# Designing a minibinder for a Streptomyces N-acetyltransferase

The target is an N-acetyltransferase from Streptomyces.

Target sequence: MTPALVVRDMALADVDRVSEIRIRGRQSAYRGLLPQPYLDAPSVAEDAERRRARFGQGGAGVVNLVVEQAGRVVGRAAHGGCRDGEVRADDTELYAIYVDTEYLGRGVGRVLLQESVRRAGALGYSRTYLWVLKGNATARRFYERAGLHADGAEEPFEVEGVAVPEVRHLGHLPL

Starting binder: MEERAKKFLEKLKKKVPDDEEEKKFLEELFKEFEEEEGDLSDEQLEEIARRSRIHYRHYFFGGPM

Modelled complex:
């Protein structure tokens, strides 16, 4: 019997584990899409220290979620207010979804996305969007299946002298 | 820095968390554009704003996986 996935608000004690998931997740998911020195430069310890220092300071409306399985945090999501210039007041942005690479394909990302958008809908938001690397076919397929569709917006992420295209996916709540 | 660009910079700073590294990135980006172009057009100001929100997204959240 597979233990249940439990979604809850991120706590200070989760910071080290969240940083581990983020750093390793980026190195895995973005290999070949972002410059390797950029992916390898941050350490888990440095990322955790920054997140610890900022814990609770994300501002009103930023929600940080973690998902546990058998008492172990295996994923993280964050969402909040939109910062794009052409967004509406009732739009929310999914800032991050990261899943422990050893737990991929087990519904972790799905439950995080579902709870994130459920909370946004409960606050009165009517649409959610995210930016994803254009070349990240796996993530884009996941978002499409969840009801978040490319809306035609594209912009470059400038990193270490390389312009890496990102595309926006948008969905109407509830998804 | 001309007064219009200064007002734009102050508006952008209100959208960033109280984080010295993110504010420093924004200020350095502004300075880079001013040194290369002199006067900043509305198009250049919007480009600065775009780069700032992208940097913040990747620096603090990492984007969707």
């Amino acid at each position: 019997m597979t233990p249940a996935l439990v979604v809850r608000d991120m706590a200070l004690a989760d910071v080290d584990r969240v940083s581990e998931i983020r750093i390793r997740g980026r190195q895995s998911a973005y290999r070949g899409l972002l410059p390797q020195p950029y992916l390898d430069a941050p350490s888990v310890a440095e990322d955790a220290e920054r997140r610890r220092a900022r814990f609770g300071q994300g501002g009103a409306g930023v929600v940080n979620l973690v998902v546990e399985q058998a008492g172990r945090v295996v994923g993280r999501a964050a969402h909040g207010g939109c910062r794009d210039g052409e967004v509406r007041a009732d739009d929310t942005e999914l800032y991050a979804i990261y899943v422990d690479t050893e737990y991929l394909g087990r519904g972790v990302g799905r439950v995080l996305l579902q709870e994130s958008v459920r909370r946004a809908g409960a606050l009165g938001y009517s649409r959610t969007y995210l930016w994803v690397l254009k070349g990240n076919a796996t993530a884009r397929r996941f978002y499409e299946r969840a009801g978040l569709h490319a809306d035609g917006a594209e912009e470059p992420f400038e990193v270490e002298g390389v312009a890496v295209p990102e595309v926006r996916h948008l969905g109407h709540l509830p998804l | 820095m001309e007064e219009r660009a200064k007002k734009f910079l102050e508006k952008l700073k209100k959208k960033v968390p109280d984080d010295e590294e993110e504010k420093k990135f924004l200020e350095e980006l502004f300075k880079e554009f001013e040194e290369e172009e002199g006067d900043l057009s509305d198009e250049q100001l919007e480009e600065i704003a775009r780069r700032s929100r992208i940097h913040y997204r990747h620096y603090f959240f990492g984007g969707p996986m």

Every structure described here, and every gain, loss or tie, is a computational estimate rather than a measurement.

## The third helix and the tail

The first design edits the binder's third helix and tail: arginine 50 to methionine, tyrosine 56 to isoleucine, arginine 57 to glutamine and proline 64 to glycine. The starting binder, our current lead, has no reliable placement on the target, so their contacts are unknown. The design comes out behind in the prediction. It is also unplaced, leaving no contacts to explain why.

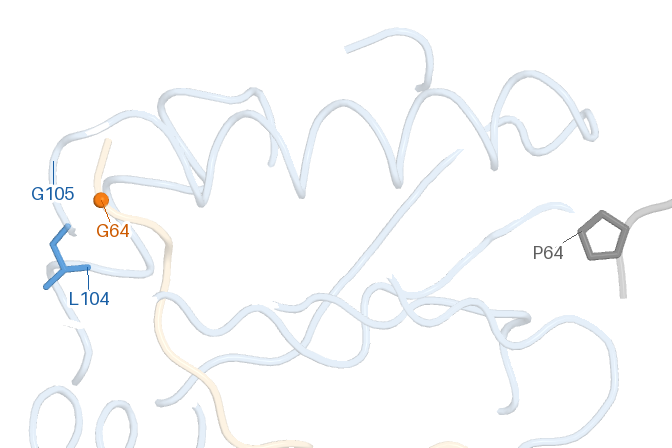
Proline 64 to glycine near target Leu104 and Gly105, with the old binder overlaid on the new pose (old side chain gray, new orange, target blue). These views use one predicted model apiece and draw its polar contacts as dashes; the text counts only contacts that most of the models share.

Design 2, also built on the unplaced start, changes aspartate 19 to valine, isoleucine 54 to threonine, tyrosine 56 to isoleucine and histidine 58 to tyrosine. It is inferior by the score, and again no dependable interface emerges.

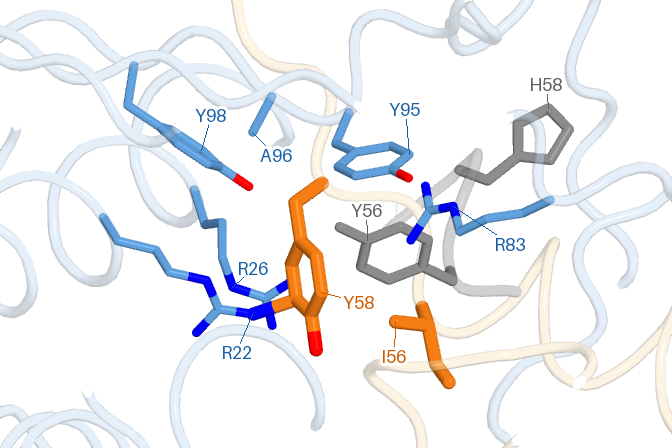
Histidine 58 to tyrosine and tyrosine 56 to isoleucine near target Arg22, Arg26 and Tyr95, with the old binder overlaid.

Design 3 changes aspartate 18 to asparagine, isoleucine 54 to arginine, phenylalanine 61 to aspartate and proline 64 to asparagine, none with known contacts. It comes out ahead in the prediction and becomes the current lead.

A credible pose appears. Binder Arg54 forms a salt bridge with target Glu155 and lies against Pro156 and Phe157. Binder Asp61 pairs with target Arg83 and rests on Tyr95. Binder Asn64 hydrogen-bonds to the target's Tyr143 and the backbone of Leu94 and Trp131, while binder Asn18 only grazes target Gln57. Matching charges and an amide that can satisfy backbone groups plausibly help, though no edit is isolated.

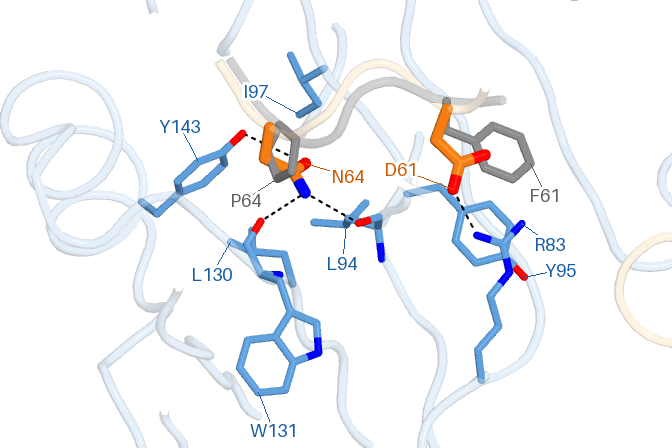
Proline 64 to asparagine and phenylalanine 61 to aspartate, with target Arg83, Leu94, Tyr95, Trp131 and Tyr143.

Design 4 changes arginine 54 to tyrosine and glycine 62 to arginine. The arginine pairs with target Glu155, and the glycine's backbone hydrogen-bonds to target Arg26. The pair is expected to reduce affinity sharply. The pose becomes uncertain, perhaps because a salt bridge goes while a bulky cation arrives beside a target arginine.

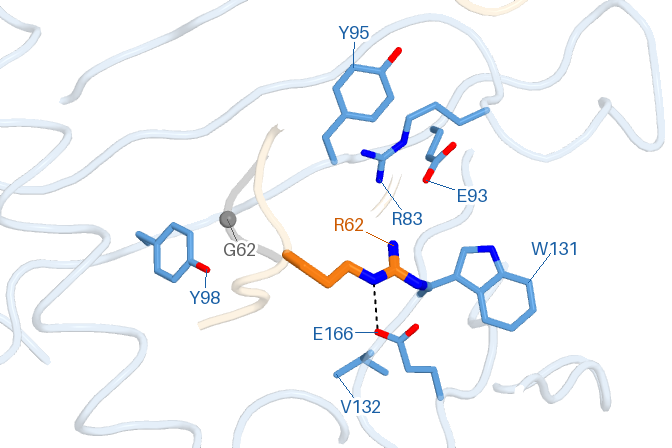
Glycine 62 to arginine, with target Arg83, Glu93, Tyr95 and Trp131.

## Charged patches along the interface

Design 5 changes aspartate 19 to proline, arginine 57 to valine, histidine 58 to asparagine and aspartate 61 to lysine. The aspartates pair with target Arg54 and Arg83 respectively, while the arginine and histidine both bond to target Glu166. By the score, it is inferior to the current lead. No clear pose remains, and placing lysine where aspartate met an arginine is one likely cost.

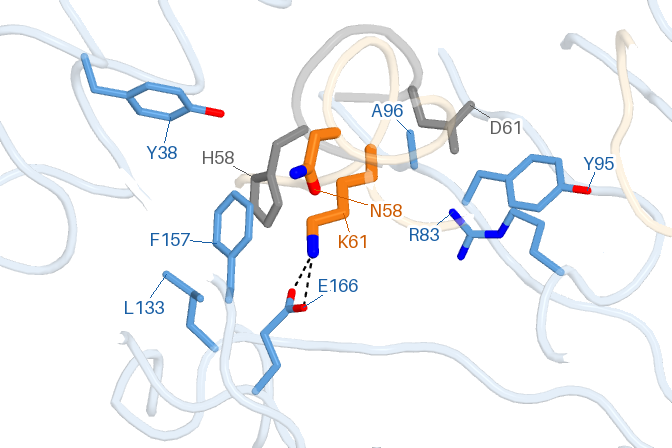
Aspartate 61 to lysine and histidine 58 to asparagine, with target Arg83, Tyr95, Phe157 and Glu166.

Design 6 changes glutamate 2 to aspartate, proline 17 to lysine and arginine 53 to methionine. The glutamate has no stable partner, the proline brushes target Gln57, and the arginine bridges target Asp84 and Glu155. The prediction puts it behind, with no trustworthy pose. Lost salt bridges could matter, but so could a more flexible loop without its proline.

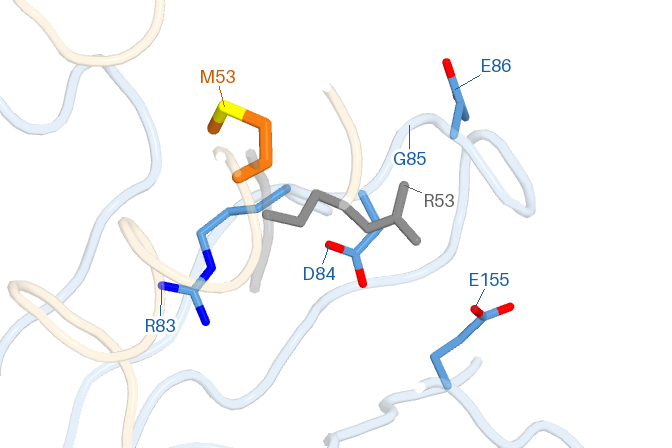
Arginine 53 to methionine, with target Arg83, Asp84 and Glu155.

Design 7 changes arginine 53 to leucine, arginine 54 to proline, tyrosine 59 to lysine and aspartate 61 to phenylalanine. The arginines and aspartate all form salt bridges, and the tyrosine lies against target Arg50. These edits are expected to reduce affinity. The binder is no longer reliably placed; besides losing charge pairs, its helix may be distorted by proline.

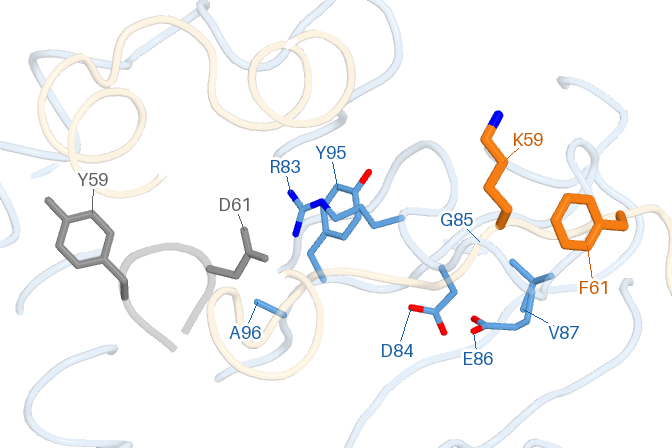
Aspartate 61 to phenylalanine and tyrosine 59 to lysine near target Arg83 and Tyr95, with the variant overlaid on the earlier pose.

## The tail's binding site

Design 8 changes glycine 62 to threonine, asparagine 64 to methionine and methionine 65 to phenylalanine. The glycine and asparagine supply hydrogen bonds, and the methionine nestles among target Gly25, Arg26, Ala29, Tyr30 and Tyr98. It falls behind in the prediction and has no convincing pose. Methionine cannot reproduce asparagine's side-chain hydrogen bonds, which may contribute.

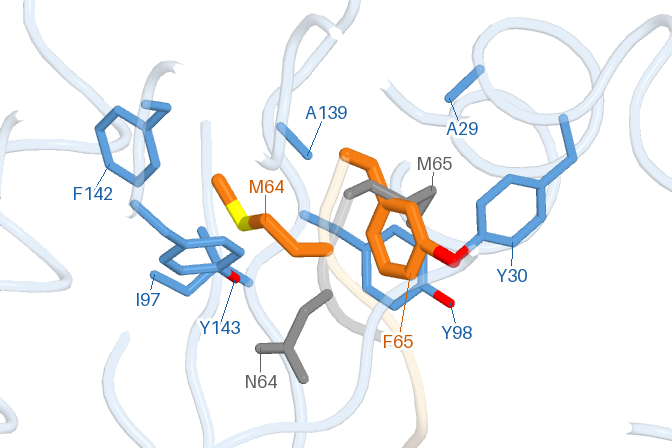
Asparagine 64 to methionine and methionine 65 to phenylalanine, with target Tyr30, Ile97, Tyr98 and Tyr143.

Design 9 changes glutamate 21 to histidine, at a position without lasting contact, and methionine 65 to tryptophan, in that same pocket. The score is about level, so the current lead stays. Binder His21 finds no partner. Trp65 loses target Arg26 but keeps the other packing and the backbone bond to Ile97, suggesting room for a large hydrophobic group.

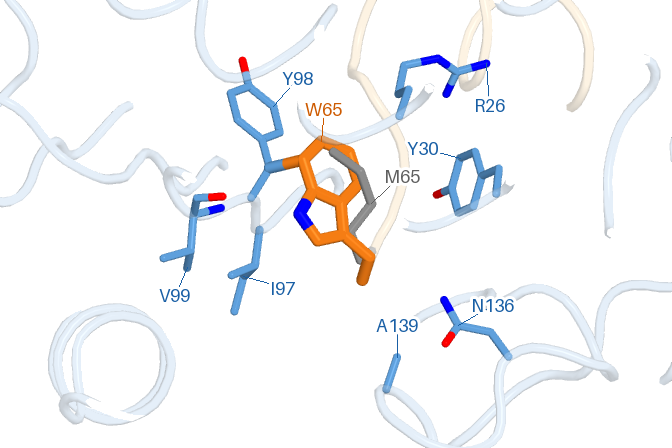
Methionine 65 to tryptophan, with target Arg26, Tyr30, Ile97 and Tyr98.

## Around target Arg83 and Arg54

Design 10 changes glutamate 47 to arginine and arginine 53 to methionine. The glutamate has no steady partner, while the arginine touches target Arg83 and bridges Asp84 and Glu155. The design comes out far ahead in the prediction and becomes the current lead.

Binder Arg47 makes no lasting contact, and Met53 packs against target Arg83, possibly easing repulsion between arginines. Elsewhere, binder Lys15 reaches target Arg83, and binder Arg54 now pairs with target Glu166 instead of Glu155. Design 6 also carried Met53 and fell behind, so the accompanying edits evidently matter.

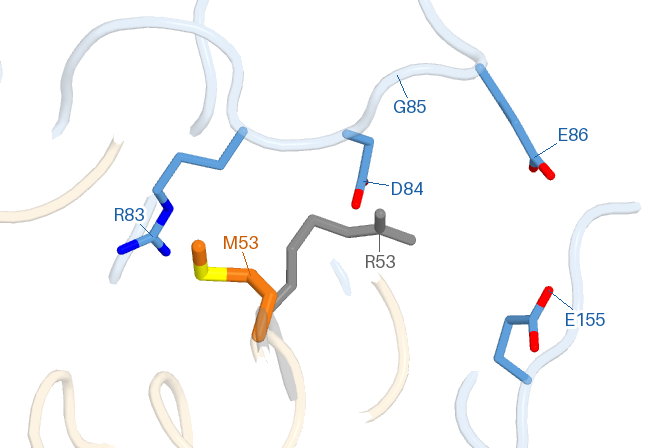
Arginine 53 to methionine, with target Arg83, Asp84 and Glu155.

Design 11 changes valine 16 to tyrosine, glutamate 22 to leucine, arginine 54 to threonine and arginine 57 to lysine. The valine has no regular contact, the glutamate pairs with target Arg54, and the arginines pair with target Glu166 and with Asp84 and Glu93, respectively. It is far inferior by the score, and the pose is unresolved. Threonine, short and neutral, probably cannot replace binder Arg54's salt bridge or its packing on target Trp131 and Phe157.

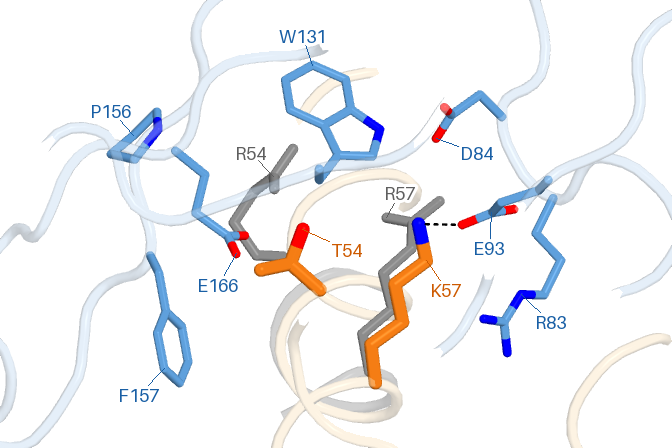
Arginine 57 to lysine and arginine 54 to threonine, with target Asp84, Glu93, Trp131 and Glu166.

Design 12 changes glutamate 22 to glycine, lysine 24 to glutamate and glutamine 44 to glutamate. Only the first has a steady partner, target Arg54. The set is expected to enhance affinity and becomes the current lead.

Binder Gly22 scarcely reaches that arginine, and neither new glutamate holds a contact. However, binder Asp19 and Glu21 now both pair with target Arg54. The gain may reflect this rearrangement, though the contacts cannot assign it to one edit.

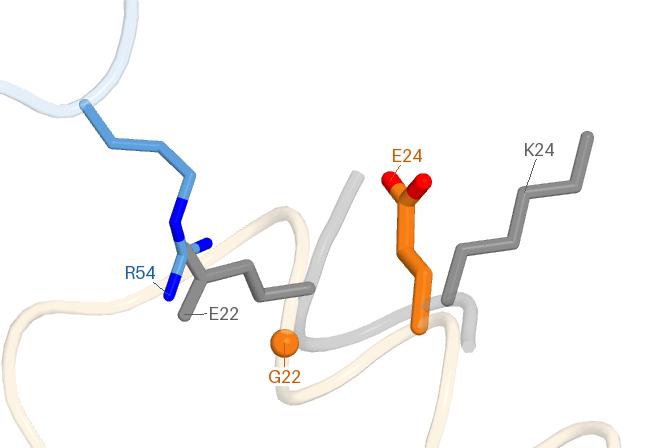
Glutamate 22 to glycine and lysine 24 to glutamate, with target Arg54.

## The rim and the terminal residue

Design 13 changes lysine 15 to tryptophan, glycine 22 to tryptophan and methionine 65 to glutamine. The lysine hydrogen-bonds to the target backbone at Arg83 and Gly85, the glycine skims target Arg54, and the methionine fills its pocket. The prediction leaves it far behind.

Binder Trp15 packs against target Arg83 and Asp84 without those hydrogen bonds, and Trp22 has no stable partner. Gln65 loses target Arg26 and Tyr30. The tolerated Trp65 kept Tyr30, hinting that this hydrophobic contact matters.

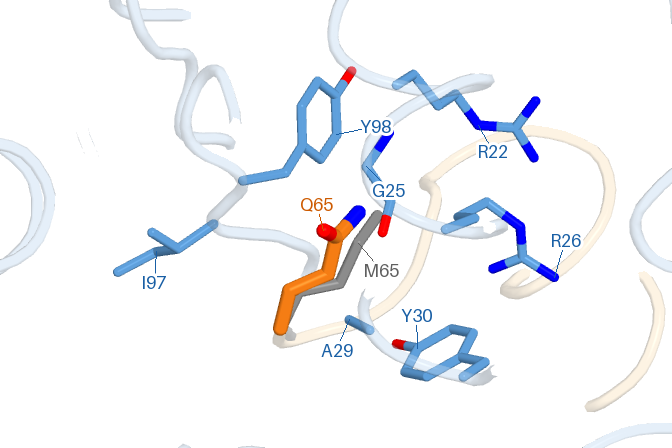
Methionine 65 to glutamine, with target Arg26, Ala29, Tyr30 and Tyr98.

Design 14 changes glutamate 21 to glutamine, aspartate 61 to asparagine and methionine 65 to serine. The acids pair with target Arg54 and Arg83 respectively, and the methionine packs against target Tyr30 and Tyr98. Affinity is expected to drop steeply. No reliable pose survives, plausibly because amides cannot form salt bridges and serine underfills the pocket.

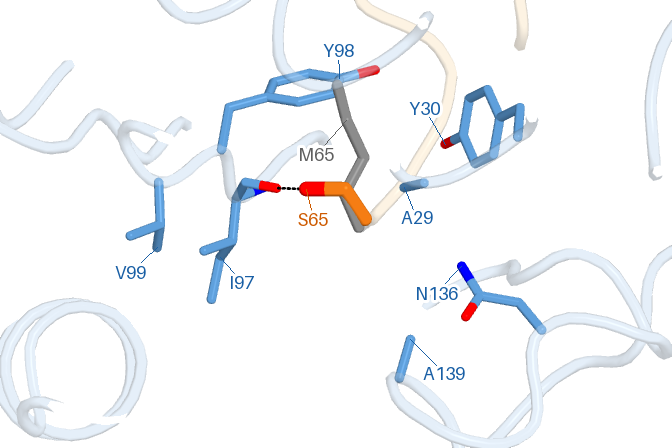
Methionine 65 to serine, with target Ala29, Tyr30 and Tyr98.

## The end of the third helix

Design 15 changes glutamate 21 to glutamine, arginine 57 to leucine, tyrosine 59 to glycine and phenylalanine 60 to valine. The first two form salt bridges, and both rings lie against target Arg50. It is much inferior by the score, with an uncertain pose. Removing charge pairs and aromatic packing together probably leaves too little support.

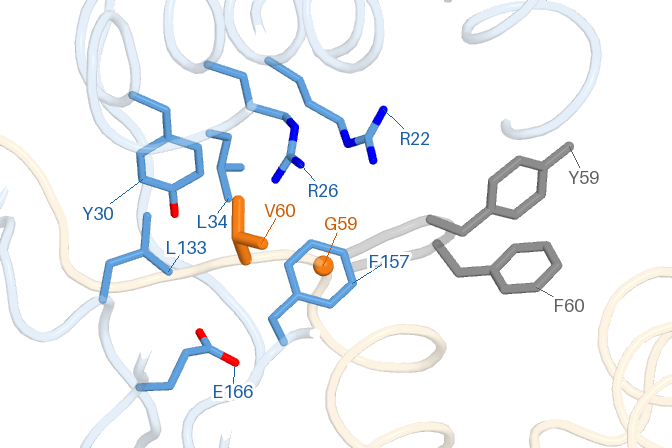
Phenylalanine 60 to valine and tyrosine 59 to glycine near target Arg22 and Arg26, with the variant overlaid on the earlier pose.

Design 16 changes methionine 53 to arginine and aspartate 61 to phenylalanine, both of which contact target Arg83. It comes out well behind in the prediction and cannot be placed with confidence. Target Arg83 would lose an acidic partner and gain a positive neighbor, a likely mismatch.

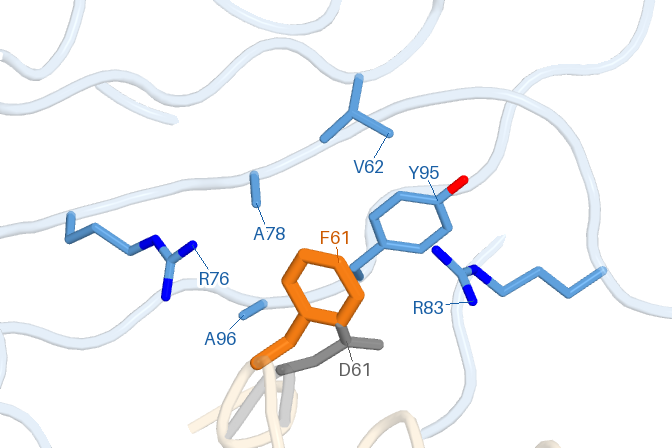
Aspartate 61 to phenylalanine, with target Arg76, Arg83 and Tyr95.

Design 17 changes lysine 15 to asparagine and arginine 57 to tryptophan. The lysine bonds to the target backbone at Arg83 and Gly85. The arginine bridges target Asp84 and Glu93, despite sitting near Arg83. A large reduction in affinity is expected. The pose is doubtful, perhaps because asparagine is too short and tryptophan cannot balance the acids.

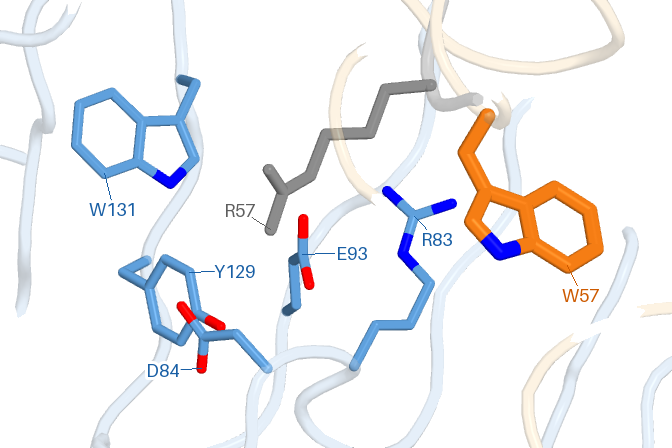
Arginine 57 to tryptophan, with target Arg83, Asp84 and Glu93.

Design 18 changes arginine 51 to asparagine, arginine 57 to lysine and aspartate 61 to glycine. These pair, in order, with target Glu158, with Asp84 and Glu93, and with Arg83. The design is inferior by the score.

Binder Lys57 keeps its salt bridges, and Asn51 hydrogen-bonds to the backbone of target Glu158. Gly61 retains its backbone bond to target Arg76 but loses Arg83 and Tyr95. The charge pairs lost at 51 and 61 seem the likelier cost.

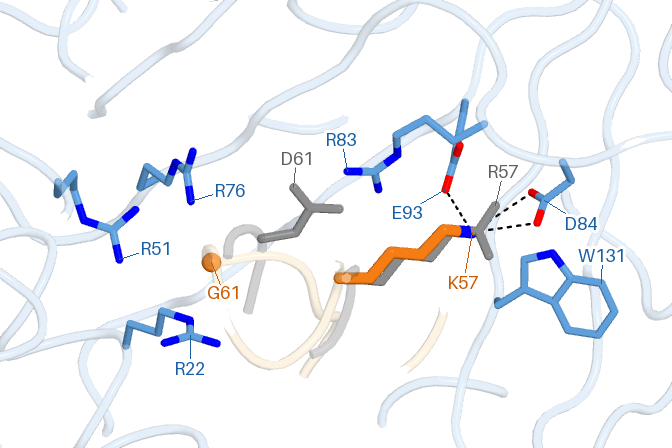
Arginine 57 to lysine and aspartate 61 to glycine, with target Arg76, Arg83, Asp84 and Glu93.

## The whole interface

The best overall is design 12, which includes the edits from designs 3 and 10. It is far superior to the start by the score and has a confidently predicted interface.

Final binder: MEERAKKFLEKLKKKVPNDEEGKEFLEELFKEFEEEEGDLSDEELERIARRSMRHYRHYFDGGNM

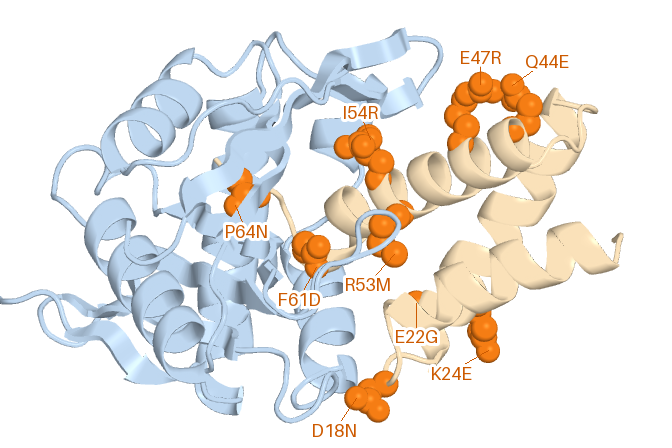
The final complex, with the target pale blue, the binder pale orange and side chains that differ from the start as orange spheres.

The predictions favor a binder that grips this target with its third helix and tail, although grouped edits make each position's share an inference. Along the helix, they favor arginines at 51 and 54 for target Glu158 and Glu166, a positive side chain at 57 for Asp84 and Glu93, and aspartate at 61 for Arg83, with neutral Met53 nearby. Binder His58 hydrogen-bonds to target Arg26 and Glu166, while aromatic rings at 59 and 60 cover target Arg50.

In the tail, the favored pattern is glycines at 62 and 63, asparagine at 64 to bond with the target backbone, and a sizeable hydrophobic residue at 65 against target Tyr30 and Tyr98. At the rim, it is lysine at 15 and acids at 19 and 21 facing target Arg54.

The predictions argue against removing the charge at binder positions 54, 57 or 61, enlarging Gly62, or putting a polar side chain at 65.